The target is a signal recognition particle protein from Hyphomicrobiales, or possibly one domain of it.

Target sequence: MNRILAIGLCLLASGPALAWDEAQRNTLARSLATLLASEAACELSYSQDAIRLFIDKQVPANDMQFPTELTNSLFFRAEELKEMSASQKTAHCHQIERIARSYSFIK

Starting nanobody (VHH) sequence: QVQLQESGGGLVQAGSSLRLACAATGSIDDNFILGWYRQAPGKQRGMVAIISYDGRTYYADSVKGRFTISRDNAKNTVYLQMNSLKPEDTATYYCHAVRLGLEDGTIKREDYWGQGTQVTVSS

This is the structural model for those sequences.
Amino acid sequence: MNRILAIGLCLLASGPALAWDEAQRNTLARSLATLLASEAACELSYSQDAIRLFIDKQVPANDMQFPTELTNSLFFRAEELKEMSASQKTAHCHQIERIARSYSFIK
Amino acid sequence: QVQLQESGGGLVQAGSSLRLACAATGSIDDNFILGWYRQAPGKQRGMVAIISYDGRTYYADSVKGRFTISRDNAKNTVYLQMNSLKPEDTATYYCHAVRLGLEDGTIKREDYWGQGTQVTVSS
Repeated sequence: MNRILAIGLCLLASGPALAWDEAQRNTLARSLATLLASEAACELSYSQDAIRLFIDKQVPANDMQFPTELTNSLFFRAEELKEMSASQKTAHCHQIERIARSYSFIK
Repeated sequence: QVQLQESGGGLVQAGSSLRLACAATGSIDDNFILGWYRQAPGKQRGMVAIISYDGRTYYADSVKGRFTISRDNAKNTVYLQMNSLKPEDTATYYCHAVRLGLEDGTIKREDYWGQGTQVTVSS
């Protein structure tokens, strides 16, 4: 009787979709690192409360690997930004400003 | 407190190879990113290569494909293998260690630098 297998498959499907996992953590940490490293490079000034609220909403309180991935990614992104040409920086900072505004980091 | 000691610099002809080493001692841990920077006379100090504890790397475009950064975490030592050296690679090479932390939305940064080792590439 395969009813247990069908139920087991549904349980498996619900677990990964509902769980915070390493891939989601790393994607968010790297995306946030790009925004944060770009603050100085793009001459922006972010709301610290907005950053804190964004992290509180997205990152489980007990995930201590997120701060580590974020800080490592911040440094790498800052070095990558220094290698940009003027035109690359203009395009990058234009998009950063749009994303930062959508997250309420700036008005 | 972290101390960094470079070795392996010298005078070589173009096309030669050198290997730099930097030993880190003190309160270093796996949250440090290690790297090599260089400064030629009349130029600003610039990144050459950086490496994280888990082996993620990034290279300046001018050295990509010729230089390789590596680290031995058991010895807290970072290496720079420099192949196909050019006169443009002539500089003082500095070992760098940085630790970043995020506390209450504030980024905290600790930087440590070696005293530098000279690399001179003659034509």

All structures and binding outcomes here were predicted by computation, and none came from an assay.

Carrying Val98 to Trp in CDR3 (numbered sequentially along the chain), the binder was predicted to bind far worse than the starting design, which served as the first baseline. Val98 had rested against the target's Phe75, and with Trp there the complex could not be modelled reliably. The likely problem was fitting a bulky indole into a space suited to valine, and Val98 stayed.

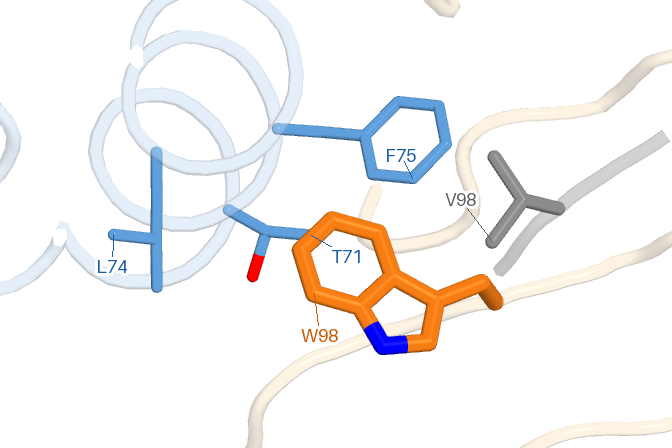
Binder Val98 to Trp beside target Thr71, Leu74 and Phe75, with the old side chain gray, the new one orange and target residues blue. Throughout, dashed lines are the polar contacts of just the one model drawn; a bond that most other predictions lack is treated as absent in the text.

The next design changed Gly105 to Tyr in CDR3, and the predicted call was better binding. Glycine had only grazed target Gln48, whereas tyrosine lay against target Arg52 and Ile55 and hydrogen bonded to Asp56. Elsewhere, binder Leu102 reached target Pro67, and binder Asp61 gained a backbone hydrogen bond with target Glu83. Adding a side chain probably put unused surface to work. This became the baseline.

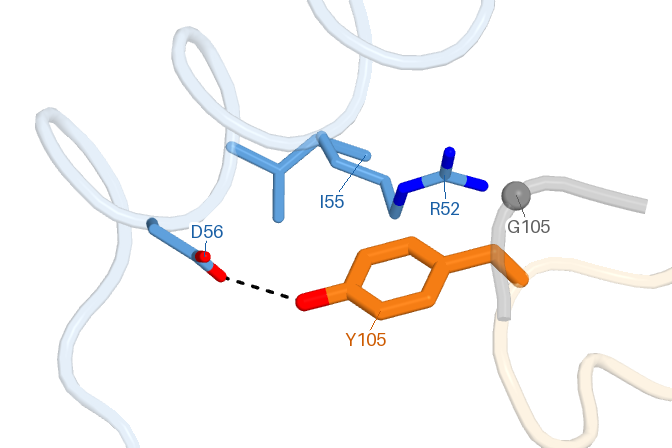
Binder Gly105 to Tyr beside target Arg52, Ile55 and Asp56.

The model estimated that Ile33 to Tyr, in CDR1, greatly diminished binding. Isoleucine had nestled among target Asn72, Phe75 and Phe76, and the variant had no dependable placement. An aromatic ring can pair well with phenylalanines, but it needs room, which this site apparently lacked. Ile33 was retained.

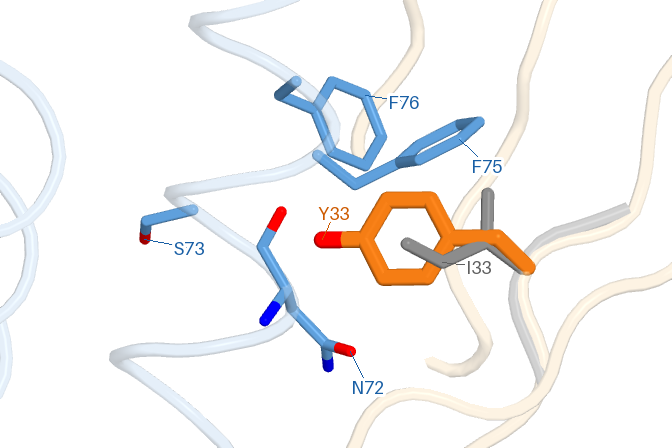
Binder Ile33 to Tyr, overlaid on the earlier pose, with target Asn72, Ser73, Phe75 and Phe76.

With Leu100 to Asn swapped into CDR3, the design ended up a much weaker predicted binder and was dropped. Leucine had covered target Thr71 and Phe75, and no convincing bound arrangement emerged without it. Asparagine is similar in size but polar, which suggests that the greasy character of the side chain mattered.

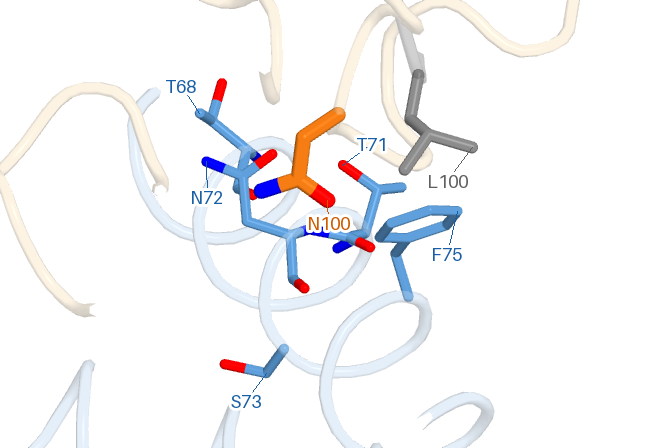
Binder Leu100 to Asn, overlaid on the earlier pose, near target Thr71, Asn72 and Phe75.

Once Gly101 to Thr went in, the baseline was outperformed in predicted binding. This CDR3 position only brushed target Thr71 before and after, so its own contacts did not explain the gain. Binder Asn31 did acquire a hydrogen bond to target Thr68, and replacing a flexible glycine may have steadied the loop. Thr101 was carried forward alongside Tyr105.

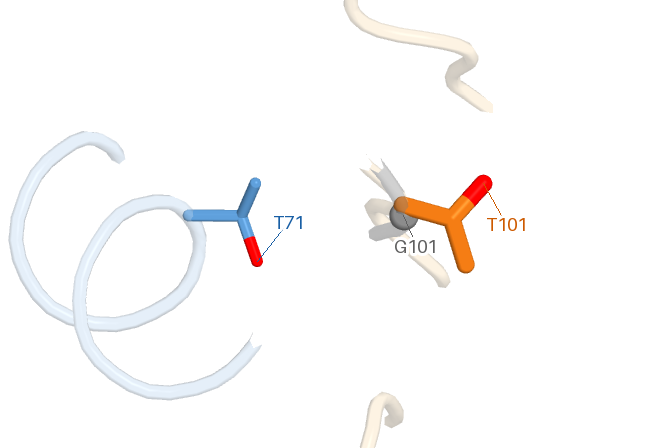
Binder Gly101 to Thr beside target Thr71.

Carrying Ile107 to Val in CDR3, the binder was expected to bind about like the baseline. Isoleucine had leaned on target Leu74, while the shorter valine only skimmed Leu74 and Thr71. That packing seemed to contribute little, and the baseline stayed unchanged.

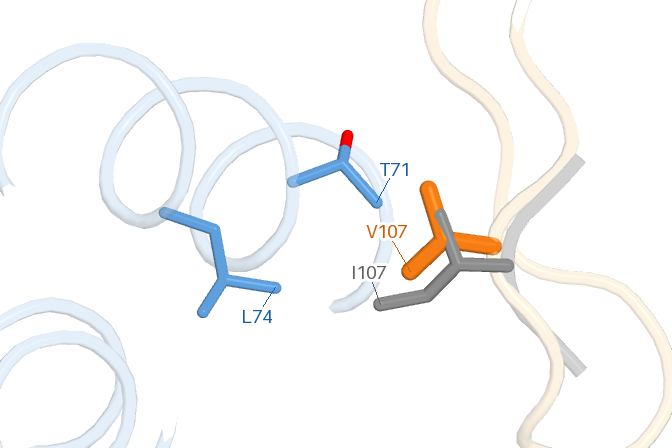
Binder Ile107 to Val beside target Thr71 and Leu74.

For Asp30 to Glu in CDR1, together with Arg99 to Tyr, Tyr105 to Val and Ile107 to Val in CDR3, the predicted call was enhanced binding. Where Asp30 had hardly reached the target, the longer Glu30 met Thr68 and made a backbone hydrogen bond with Asn72. Val105 gave up target Ile55 and Asp56 and sat against Gln48, Ile51 and Arg52. Val107 shifted from target Leu74 to Thr71, and position 99 made no lasting contact in either form.

Nearby, binder Leu102 added packing with target Leu70 and Thr71, and binder Asp104 formed a salt bridge with target Arg52, although Leu100 lost its backbone hydrogen bond to target Thr71. CDR3 appeared to have settled differently, but no single mutation could take the credit. All four entered the baseline.

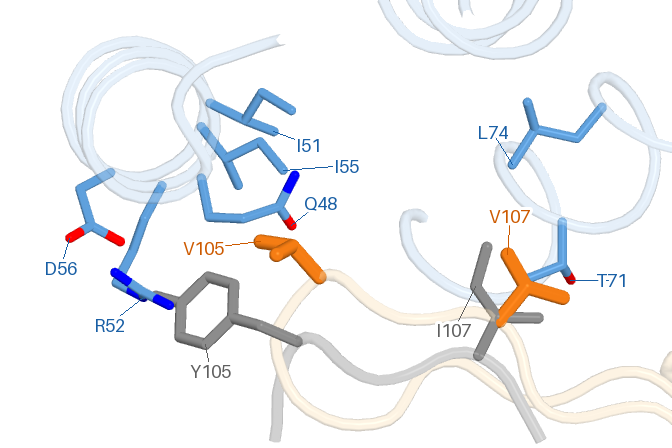
Binder Tyr105 to Val and Ile107 to Val near target Gln48, Ile51, Arg52, Thr71 and Leu74.

The model estimated that Ile51 to Asn and Ser52 to Gln in CDR2, plus Thr101 to Gly and Arg109 to Tyr in CDR3, sharply reduced binding. No trustworthy complex was obtained. Binder Ser52 had sat against target Phe76, while the other three had made only glancing contact. Crowding by glutamine or undoing the earlier gain at 101 could have contributed, and the set was discarded.

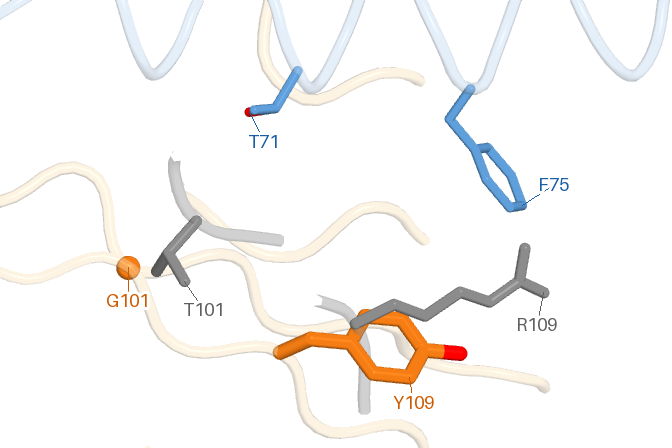
Binder Arg109 to Tyr and Thr101 to Gly, overlaid on the earlier pose, with target Thr71 and Phe75.

Swapping Ile33 to Val left predicted binding about level with the baseline. Valine kept the contacts with target Asn72, Phe75 and Phe76, so a slightly smaller branched, nonpolar side chain appeared sufficient. With no clear gain, Ile33 remained.

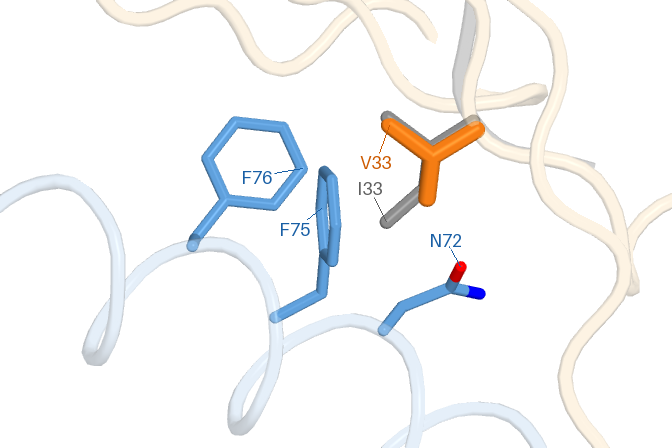
Binder Ile33 to Val beside target Asn72, Phe75 and Phe76.

When Asn31 to Gln, Arg56 to Met, Tyr58 to Lys and Val105 to Ile went in together, the baseline remained the better predicted binder and was kept. In CDR1, Gln31 lost the hydrogen bond to target Thr68. In CDR2, Met56 still touched target Phe76 and removed a positive charge near target Arg30 and Arg77, but it gave up the salt bridge to Glu69 and the hydrogen bond to Ser73. Lys58 paired with target Glu83 while losing Glu79, and Ile105 kept valine's partners. The lost interactions plausibly outweighed the new salt bridge.

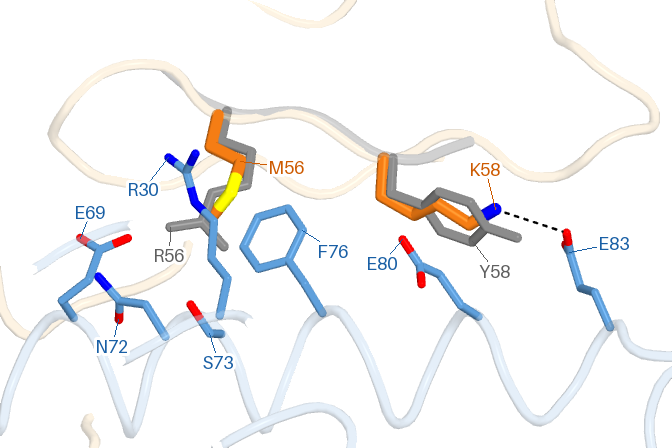
Binder Tyr58 to Lys and Arg56 to Met near target Arg30, Glu69, Ser73, Phe76, Glu80 and Glu83.

Carrying Ile50 to Val, Arg56 to Ala, Thr57 to Ala and Tyr58 to His, the binder was predicted to bind far worse than the baseline. Val50 held on to target Phe75 and Phe76 but lost Glu79. Ala56 shed arginine's polar contacts and scarcely reached target Phe76, and Ala57 lost an already faint contact. His58 only grazed the target glutamates that tyrosine had covered. Shrinking these side chains together probably hollowed out the CDR2 face, and none was kept.

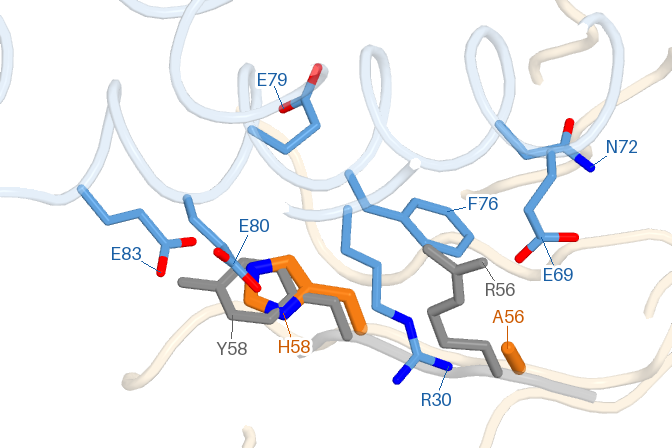
Binder Tyr58 to His and Arg56 to Ala near target Glu69, Phe76, Glu79, Glu80 and Glu83.

Next came Ile33 to Asn, for which the predicted call was reduced binding. Asparagine hydrogen bonded to target Asn72 and kept Phe75, but lost Phe76. Binder His96 picked up target Phe75, while binder Leu102 let go of target Thr71. The new hydrogen bond apparently did not repay the lost nonpolar packing, so the baseline stood.

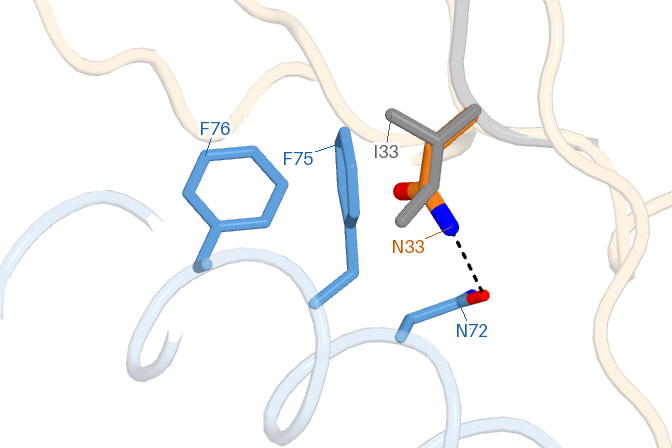
Binder Ile33 to Asn beside target Asn72, Phe75 and Phe76.

By the model's estimate, combining Asn31 to Val, Ile51 to Leu, Tyr58 to Gln and Val98 to Ile weakened binding severely. The binder could not be placed with confidence, so only the old contacts offered clues. Valine could not reproduce a side-chain hydrogen bond to target Thr68, glutamine lacked the ring that had covered target Phe76, and isoleucine may have crowded target Phe75. The causes could not be separated, and the design was set aside.

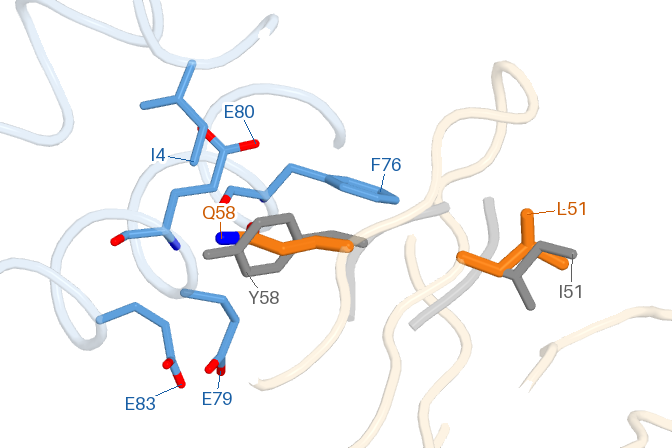
Binder Tyr58 to Gln and Ile51 to Leu, overlaid on the earlier pose, near target Phe76, Glu79, Glu80 and Glu83.

With Leu100 to Glu swapped in, the design ended up a far weaker binder in the prediction. Glutamate still met target Thr71 but no longer covered Phe75. As with asparagine here, a polar group seemed a poor substitute for hydrocarbon against that ring, and Leu100 stayed.

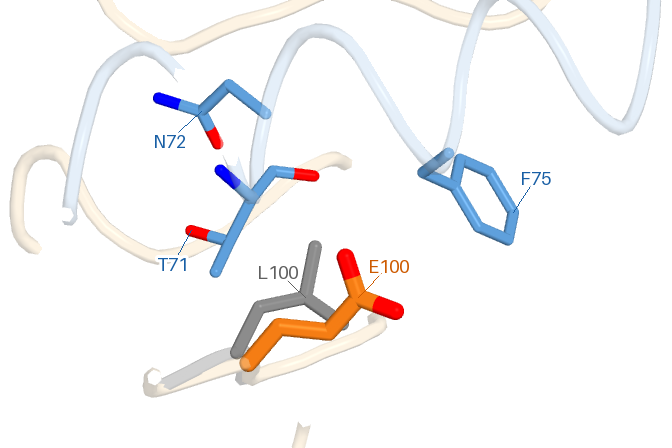
Binder Leu100 to Glu beside target Thr71, Asn72 and Phe75.

After Ile33 to Ser, Ile51 to Val, Arg56 to Gln and Arg109 to Lys were introduced, the baseline was by far the better predicted binder and stayed in place. The variant gave no reliable binding geometry. The mutations at binder 51 and 109 were conservative and involved marginal contacts. Likelier causes were the loss of Ile33's nonpolar bulk beside the target phenylalanines and of Arg56's charge beside target Glu69, though this design isolated neither.

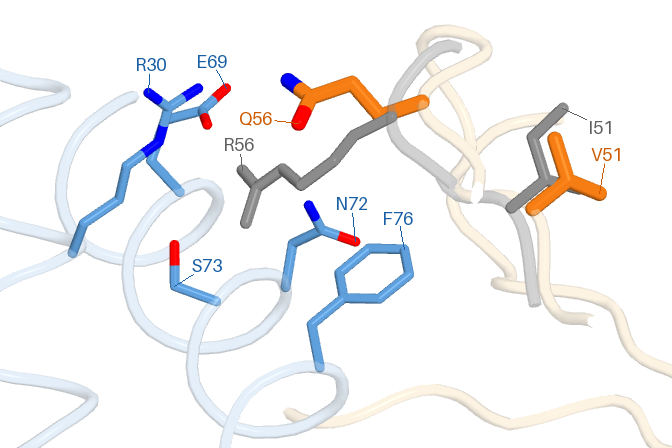
Binder Arg56 to Gln and Ile51 to Val near target Arg30, Glu69, Ser73 and Phe76.

Carrying Glu30 to Arg, the binder was computed to bind much like the baseline. Arginine only skimmed target Thr68 and Asn72, where glutamate had provided packing and a backbone hydrogen bond. Tolerance of a charge reversal suggested that this position carried little of the interface. Glu30 was retained.

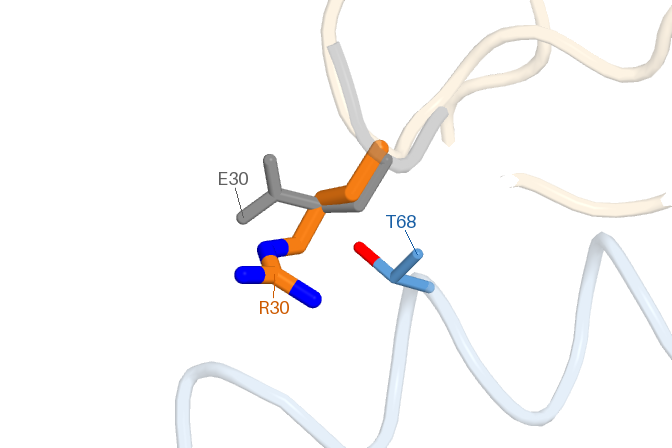
Binder Glu30 to Arg beside target Thr68.

Another design combined Ile51 to Ser, Thr57 to Val, Val98 to Ile and Arg109 to Tyr, and the predicted call was much poorer binding. It yielded no credible complex and was not kept. Of the original residues, only Val98 had pressed against the target, at Phe75. Extra bulk there was one possible cause, and a polar serine at binder 51 unsettling CDR2 was another.

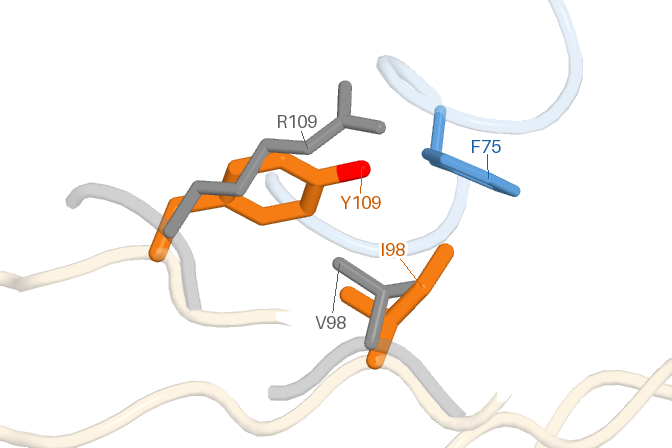
Binder Arg109 to Tyr and Val98 to Ile, overlaid on the earlier pose, with target Phe75.

The model estimated that Ile33 to His cut binding drastically. Histidine touched target Asn72 and Phe75 but not Phe76. Binder Asn31 and Arg56 also lost their hydrogen bonds to target Thr68 and Ser73, and Tyr58 came away from target Glu83. New packing by binder Tyr37 on target Glu79 and binder Val107 on target Leu74 did not compensate. The ring seemed to disturb the wider fit, and isoleucine stayed.

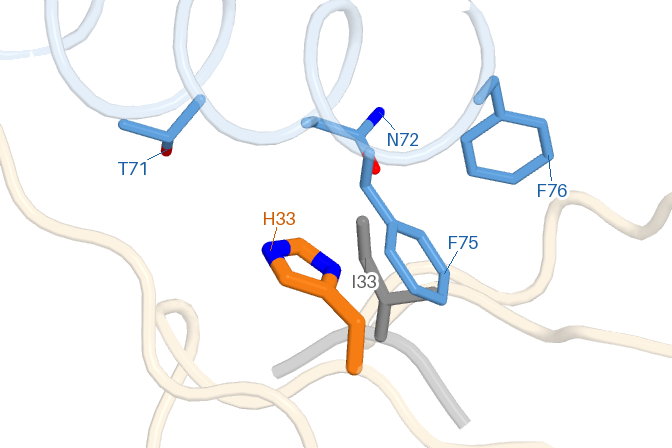
Binder Ile33 to His beside target Thr71, Asn72, Phe75 and Phe76.

Swapping in Arg56 to Thr, Thr57 to Ser, Leu100 to Met and Asp104 to Leu gave a much weaker predicted binder, which was not adopted. Met100 preserved packing with target Thr71 and Phe75 and regained the backbone hydrogen bond, while position 57 remained marginal. However, Thr56 lost target Glu69 and Ser73 and only brushed Phe76, and Leu104 lost target Arg52. Binder Leu102 and Val107 also left target Thr71, although binder His96 gained Phe75. The missing salt bridges were a plausible but unproven cause.

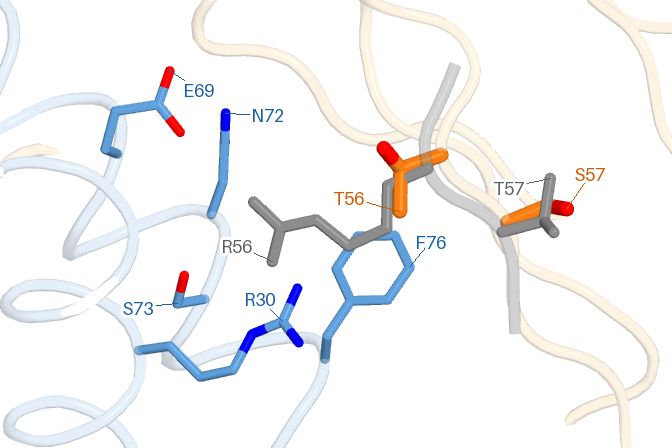
Binder Arg56 to Thr and Thr57 to Ser near target Arg30, Glu69, Ser73 and Phe76.

The best design overall differed from the start by Asp30 to Glu, Arg99 to Tyr, Gly101 to Thr, Gly105 to Val and Ile107 to Val. It was predicted to bind far better than the starting nanobody, with a confidently modelled interface.

Final sequence: QVQLQESGGGLVQAGSSLRLACAATGSIDENFILGWYRQAPGKQRGMVAIISYDGRTYYADSVKGRFTISRDNAKNTVYLQMNSLKPEDTATYYCHAVYLTLEDVTVKREDYWGQGTQVTVSS

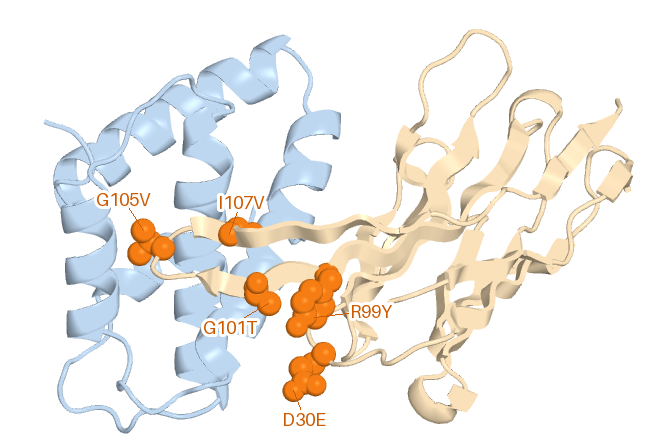
The whole final complex, with the target pale blue, the binder pale orange and side chains that differ from the start as orange spheres.

The predictions favored a binder that surrounded the target's helical Phe75 and Phe76 with closely fitting aliphatic side chains. The firmest evidence, from single mutations, was for Ile or Val at binder 33, Leu at 100 and Val over Trp at 98, with Ile50 touching the same patch. Around it, the favored design kept Arg56 paired with target Glu69, Tyr58 across target Phe76 and the neighboring glutamates, and Asp104 paired with target Arg52, although these were only ever changed in groups.

Predicted gains came from replacing CDR3 glycines, with Thr at binder 101 and a side chain at 105 able to pack near target Arg52, while positions 30 and 107 tolerated the changes tried. The predictions argued against rings or polar groups at 33, a bulky ring at 98, polar or charged residues at 100, and trimming several CDR2 side chains at once.